Client: The target is a DUF905 domain-containing protein from Enterobacteriaceae.

Target sequence: MTAQKEKGKSLLPAGPFTRQQAEYVTAAYRNIFIEDDQGSHFRLALRDADGRILWRAWNFEPEAGTGLNAYIRDYGIQQGPLSLPRS

Starting binder: SGMSFEEVYLLARRIARRVLGPEVDHEALEELMDALVEAIGPNPNLTEEEVEELVRELAEILRRRR

Predicted starting complex, target first:
């Protein structure tokens, strides 16, 4: 499964998403993070410049990708042409 | 029979919407769900009845703060 989604339209599937899909998103956007990671479940969080949560969803939620994609479109801050690892 | 974290979370969210009512906004629902996640931990062992009792308790606590 080489799920490579173009930026803009649909980065995540409409429902639950995989770790690989989440990692693609966090590499592409500097204000999106994998949080509360317990292995089998984790969530993506989109944060503003002050660290406040604009949106987040667990990887298993039935509409996780729909909500995240909408917020990423409106508030996501791209990392530019090169993905920068979070350290 | 115990439920997984994902099963507890999704059931609790459904119950919370019912208990908080149609006027609850997203922030209030998420505040309750954050409190639930903190209370149950990563590996809960709860029945559906126990989940409902917990959600109702948390909802009442949050109503007192509002």
């Amino acid at each position: 499964m080489t799920a490579q989604k173009e930026k803009g339209k649909s980065l995540l599937p409409a429902g639950p998403f995989t770790r690989q899909q989440a990692e693609y998103v966090t590499a592409a956007y500097r204000n999106i993070f994998i949080e509360d990671d317990q292995g089998s479940h984790f969530r993506l969080a989109l944060r503003d410049a002050d660290g406040r949560i604009l949106w987040r969803a667990w990887n298993f939620e039935p509409e996780a990708g729909t909500g995240l994609n909408a917020y990423i479109r409106d508030y996501g801050i791209q990392q530019g042409p090169l993905s920068l690892p979070r350290s | 029979s115990g439920m997984s974290f994902e099963e507890v979370y999704l059931l609790a969210r459904r119950i919370a919407r019912r208990v908080l009512g149609p006027e609850v906004d997203h922030e209030a629902l998420e505040e309750l769900m954050d409190a639930l996640v903190e209370a149950i931990g990563p590996n809960p062992n709860l029945t559906e009845e126990e989940v409902e009792e917990l959600v109702r308790e948390l909802a009442e606590i949050l109503r007192r703060r509002r």

Consultant: All structures and binding changes here are computational predictions, not observations.

Client: What happens to binding when the binder carries S4N, H26R and D34E?

Consultant: Binding is predicted to improve, and this variant becomes the current lead. On the binder's second helix, Glu34 keeps the salt bridges Asp34 made with the target's Arg43 and Arg56, while Arg26 rests against the target's Trp55, as histidine did. Loop position 4 has no steady contact either way. Longer side chains may reach the same partners more comfortably, but no single change can be credited.

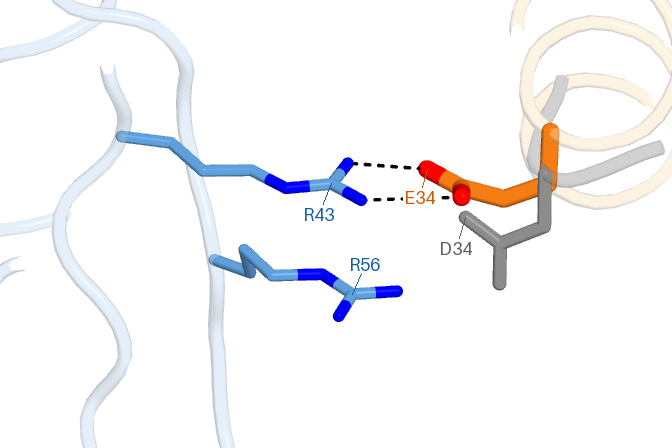
D34E beside the target's Arg43 and Arg56, with the old side chain gray, the new one orange and target residues blue. Dashes in these pictures mark polar contacts in a single prediction; the description keeps to bonds found in a majority of the models.

Client: Say we put F5Y, Y9W and R13I into the current lead. Gain, loss, or no real change?

Consultant: A predicted loss. All three lie in the first helix. Phe5 and Tyr9 both touched the target's Trp58; their bulkier replacements do not, and the binder shifts. Position 13 makes no steady contact before or after. New contacts, including a salt bridge from binder Arg26 to target Glu61, apparently cannot compensate, as binder Glu6 and Leu10 also leave the target's Phe60.

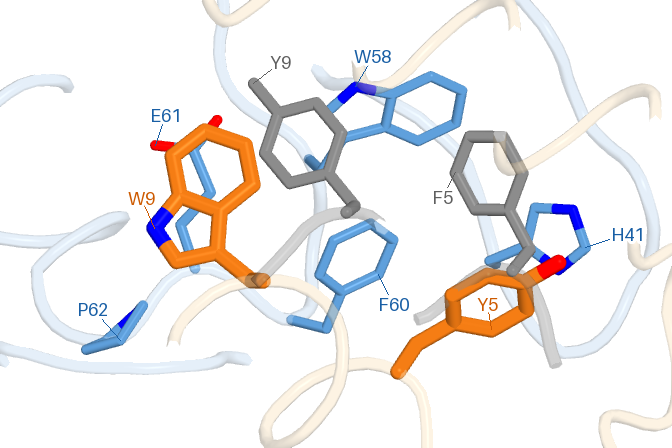
Y9W and F5Y with the target's His41, Trp58, Phe60, Glu61 and Pro62.

Client: Which direction does binding move with F5L and M33F?

Consultant: Sharply downward in the prediction, with no reliable placement of the binder. In the current lead, Phe5 lies against the target's His41, Trp58 and Phe60, and leucine may fill that aromatic patch poorly. The added ring at position 33 in the second helix, where methionine had no steady contact, could also be responsible.

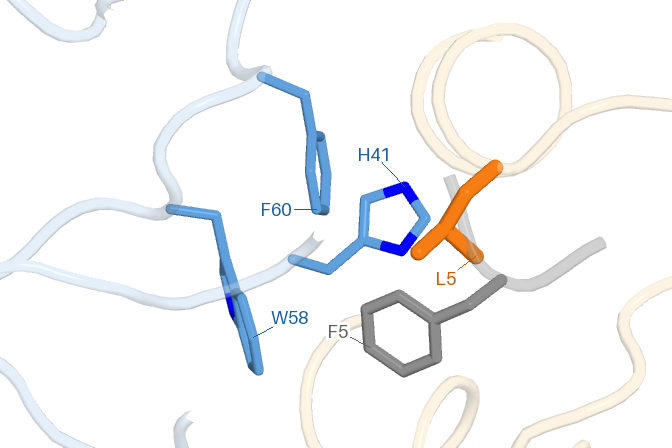
F5L with the target's His41, Trp58 and Phe60.

Client: Is Y9L together with V37Q favourable?

Consultant: No, it is predicted to be strongly unfavourable, and the binding arrangement becomes uncertain. Binder Tyr9 spanned the target's Trp58, Phe60 and Glu61, while Val37 met Trp58 from the second helix. Removing a ring and making a nonpolar neighbour polar plausibly weakens the packing around that tryptophan.

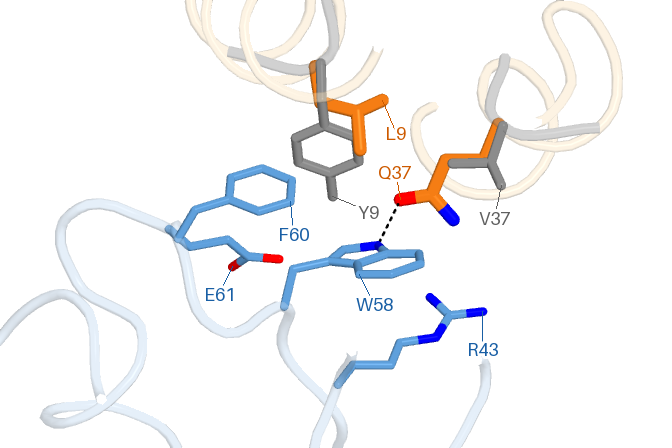
Y9L and V37Q with the target's Arg43, Trp58, Phe60 and Glu61.

Client: Characterise the binding outcome of E6M, R26Y and E34W.

Consultant: Severely impaired binding is expected, and no dependable complex emerges. Binder Glu6 and Arg26 had touched the target's Phe60 and Trp55, respectively. The clearest chemical cost is at position 34, since tryptophan cannot form salt bridges with the target's two arginines, though its share of the loss is unknown.

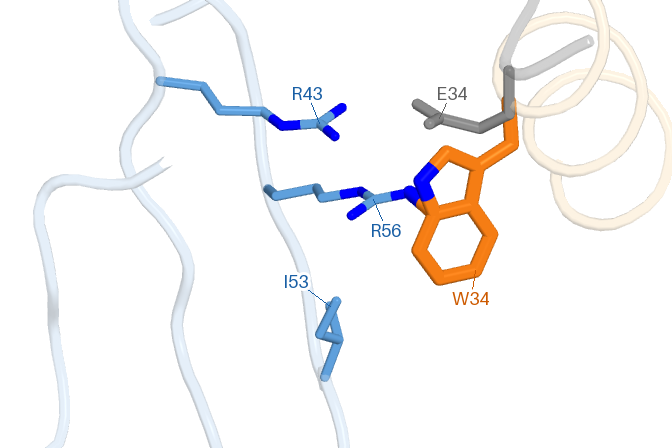
E34W with the target's Arg43, Ile53 and Arg56.

Client: What happens with F5A and R26E?

Consultant: Predicted binding deteriorates greatly, leaving no trustworthy pose to inspect. Alanine removes the binder ring that touched the target's His41, Trp58 and Phe60. Glutamate reverses the charge beside the target's Trp55, whose ring face generally suits a cation better than an anion. Either could hurt.

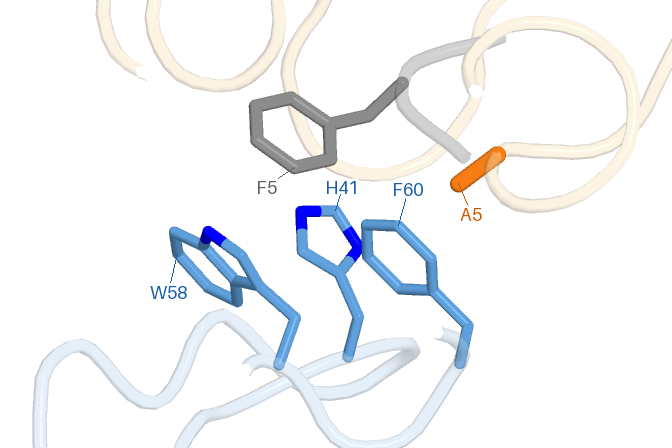
F5A with the target's His41, Trp58 and Phe60.

Client: Say we introduce R26D and E34W. Gain or loss?

Consultant: A large predicted loss, with the binder's position unresolved. The first helix is unchanged, so its aromatic residues seem insufficient alone. The second helix trades a long side chain on the target's Trp55 for a short acid, and gives up the charge that paired with target Arg43 and Arg56.

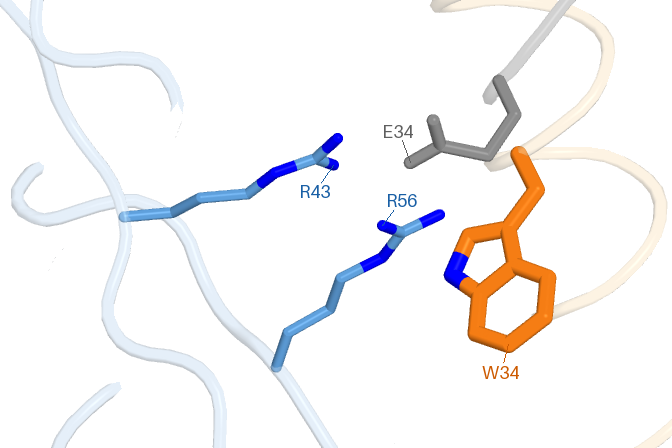
E34W with the target's Arg43 and Arg56.

Client: Which way does binding move with F5L, L10Y and E34D?

Consultant: Far downward, according to a prediction that finds no convincing fit. Aspartate at 34 made both salt bridges in the starting binder, so I suspect the first helix more. It loses the Phe5 ring, and tyrosine may crowd the spot where Leu10 met the target's Phe60 and Pro62.

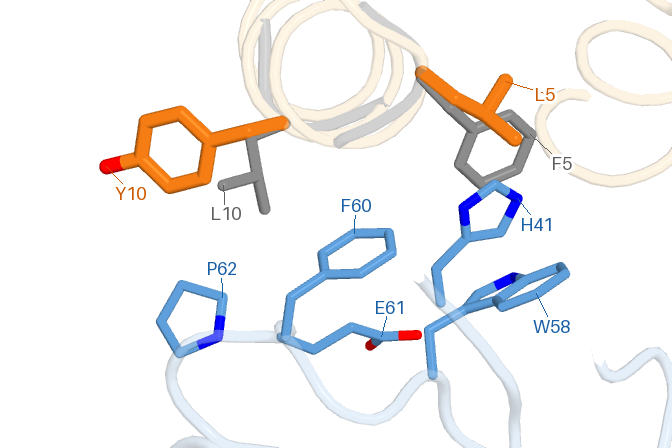
F5L and L10Y, laid onto the earlier design's pose, with the target's His41, Trp58, Phe60, Glu61 and Pro62.

Client: Could you say whether F5I with L10E is favourable?

Consultant: It is computed to be very unfavourable, with no credible docking. Both original binder residues touched the target's Phe60. Isoleucine lacks phenylalanine's flat face, while glutamate puts a charge at a nonpolar contact near the target's acidic Glu61.

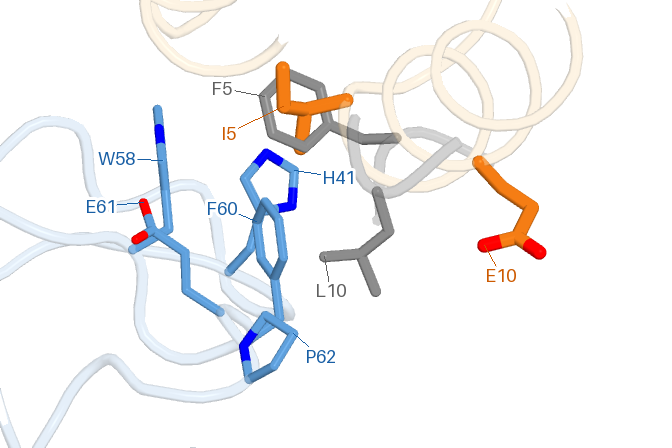
F5I and L10E with the target's His41, Trp58, Phe60, Glu61 and Pro62.

Client: How would you characterise E6K and P42L?

Consultant: Predicted binding is badly impaired. Binder Lys6 still touches the target's Phe60, as glutamate did. In the binder's loop, Leu42 loses proline's contact with target Gln38 and finds no steady replacement, while binder Glu30 gains contact with target Trp55. These modest differences do not explain so large a drop.

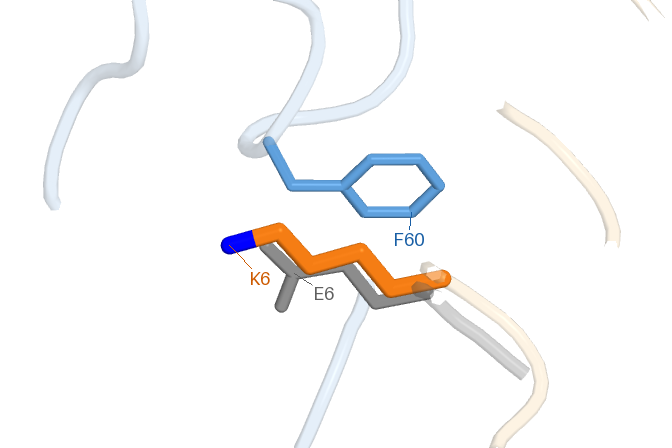
E6K beside the target's Phe60.

Client: What happens when the binder carries F5Y and P42L?

Consultant: Binding probably deteriorates a great deal, and the model cannot place the binder with confidence. Tyrosine adds a hydroxyl where Phe5 nestled among the target's His41, Trp58 and Phe60, perhaps an awkward place for a polar group. The binder's proline beside target Gln38 also goes, so the effects cannot be separated.

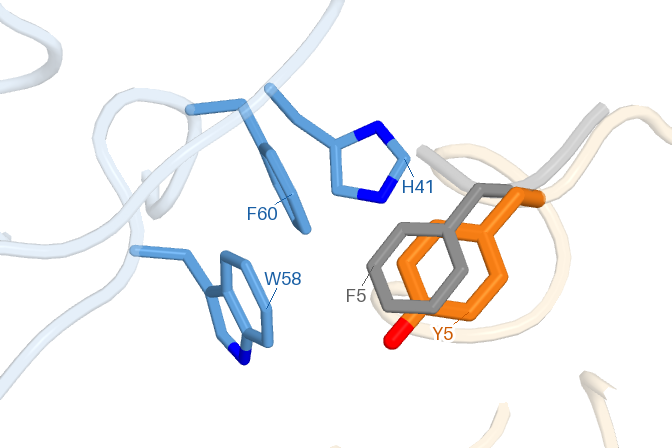
F5Y with the target's His41, Trp58 and Phe60.

Client: Say we make E30Q and R65A. Gain, loss, or neither?

Consultant: A predicted gain, making this the current lead. Neither position 30 in the second helix nor 65 in the third touches the target steadily, before or after. Elsewhere, binder Arg13 gains a salt bridge with target Glu61. Removing two charges may adjust how the binder settles, but that is an inference.

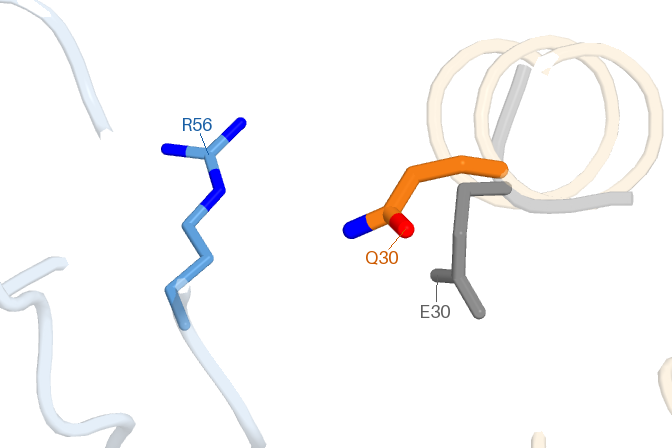
E30Q near the target's Arg56.

Client: Which direction does binding move with E6P and P42L?

Consultant: Upward in the prediction, and both changes are carried into the current lead. Pro6, near the start of the first helix where proline is often tolerated, keeps contact with the target's Phe60 and adds His41. Leu42 reaches the target's Asp36 and Trp58 as well as Gln38, although binder Val37 leaves Trp58.

Binder Gln30 now hydrogen-bonds to the target's Arg56 backbone, binder Glu27 hydrogen-bonds to target Tyr71, and binder Arg13 meets target Pro62. P42L also appeared in two much poorer variants, so its value seems to depend on its surroundings, perhaps Pro6 or Gln30.

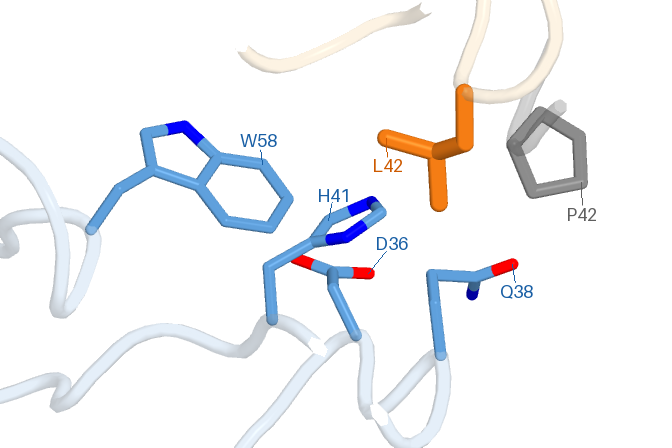
P42L with the target's Asp36, Gln38, His41 and Trp58.

Client: Is the combination of P6L, E34D and N43T favourable?

Consultant: No, the prediction is strongly unfavourable. Binder Leu6 keeps the target's Phe60 but loses His41, and Thr43 in the binder's loop drops asparagine's marginal contact with target Gln38. Asp34 retains both salt bridges. Proline's compact fit may matter, though the contacts only partly explain the decline.

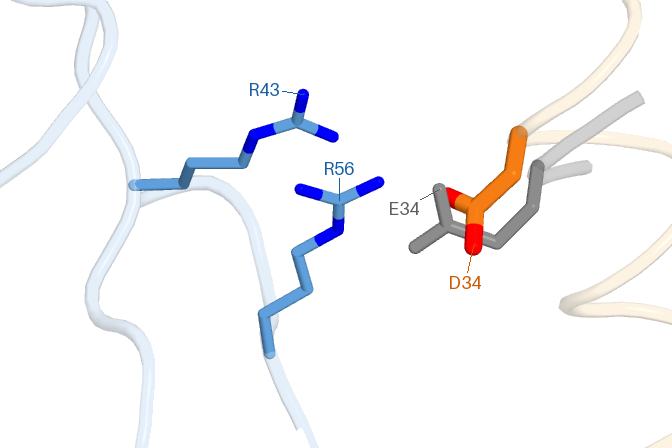
E34D with the target's Arg43 and Arg56.

Client: Characterise the outcome of F5Y, L10F and R13V.

Consultant: Greatly impaired binding is predicted, with no secure pose. Two binder side chains against the target's Phe60 grow larger, which may crowd it. Valine also cannot replace Arg13, which in the current lead lies against the target's Pro62 and forms a salt bridge with its Glu63.

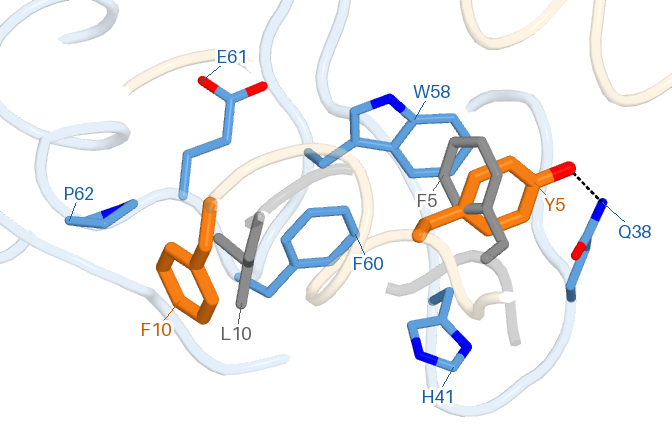
F5Y and L10F with the target's Gln38, His41, Trp58, Phe60, Glu61 and Pro62.

Client: What happens with P6R and Q30E?

Consultant: Modelled binding falls steeply. Binder Arg6 touches the target's Phe60 but not His41. Glu30 loses glutamine's contact with target Trp55 and its hydrogen bond to the Arg56 backbone, possibly because a charged glutamate cannot donate one. Binder Arg13 and Glu27 lose their partners too. New hydrogen bonds from binder Leu42 and Asn43 to target His41 and Gln38, respectively, apparently do not make up for it.

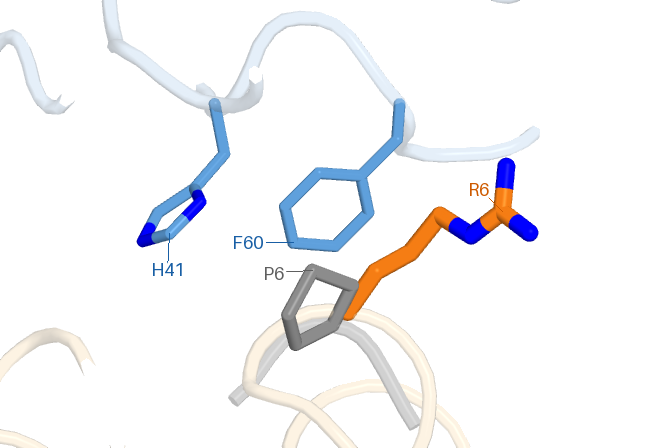
P6R with the target's His41 and Phe60.

Client: Say we try Y9H and R13N. Gain or loss?

Consultant: A heavy predicted loss, and the complex is too uncertain to read. In the current lead, Tyr9 covers the target's Trp58 and Phe60 and hydrogen-bonds to its Glu61. Histidine offers less surface and reach, while asparagine lacks the length and charge that let Arg13 pair with target Glu63.

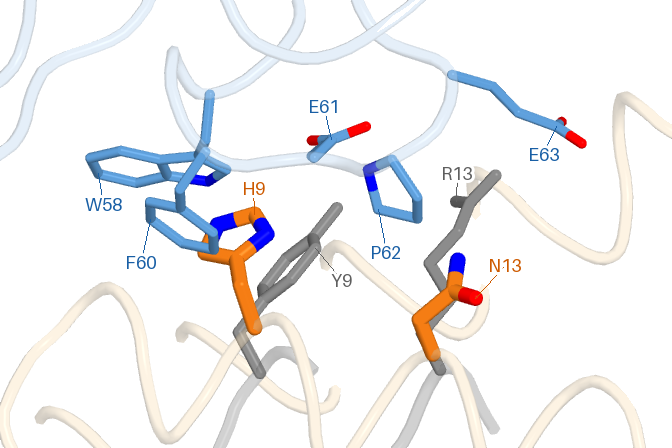
Y9H and R13N, laid onto the earlier design's pose, with the target's Trp58, Phe60, Glu61, Pro62 and Glu63.

Client: Which way does binding move with Y9R, Q30S and L42M?

Consultant: Steeply downward in the model, without a reliable arrangement. Binder Tyr9 and Leu42 both touched the target's Trp58, and their flexible replacements may fit it less snugly. Serine is probably too short to reproduce Gln30's contacts with target Trp55 and the Arg56 backbone.

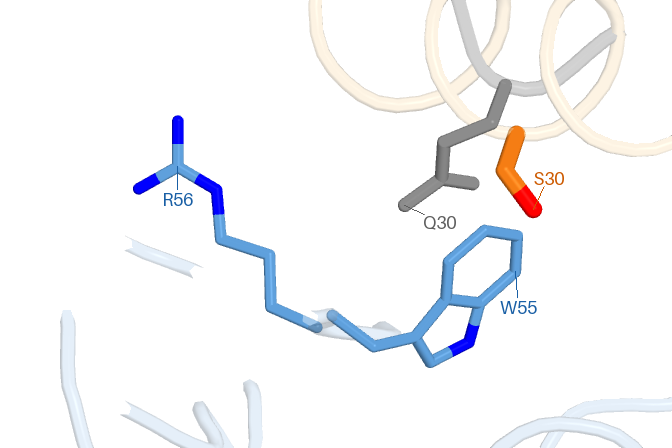
Q30S, laid onto the earlier design's pose, with the target's Trp55 and Arg56.

Client: Which design comes out best overall?

Consultant: The one carrying S4N, E6P, H26R, E30Q, D34E, P42L and R65A. It is predicted to bind far better than the starting binder, with a confidently modelled interface.

Its sequence: SGMNFPEVYLLARRIARRVLGPEVDREALQELMEALVEAIGLNPNLTEEEVEELVRELAEILRRAR

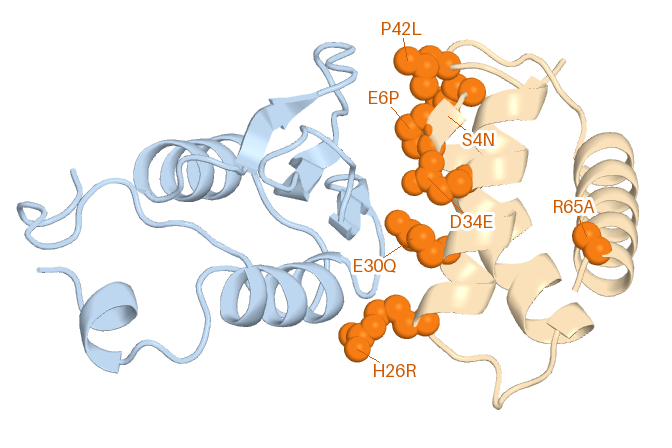
The whole final complex, with the target pale blue, the binder pale orange and side chains that differ from the start as orange spheres.

Client: What does this target want from a binder?

Consultant: The predictions favour close packing around the target's His41, Trp58 and Phe60, supplied by binder Phe5, Tyr9, compact Pro6 and aliphatic Leu10. In that setting, Leu42 extends the packing from the loop. Around this patch they favour a long cation at 13 for the target's acidic loop, and an acid at 34 for its Arg43 and Arg56. Binder Arg26 and neutral Gln30 cover target Trp55, while Gln30 and Glu27 add hydrogen bonds.

They argue against replacing Phe5, Tyr9 or Leu10, even with similar residues, and against shortening Arg13, putting acids at 26 or 30, lysine or arginine at 6, or tryptophan at 34. Because every variant combined changes, these preferences are inferred from patterns, and none is established for a single position.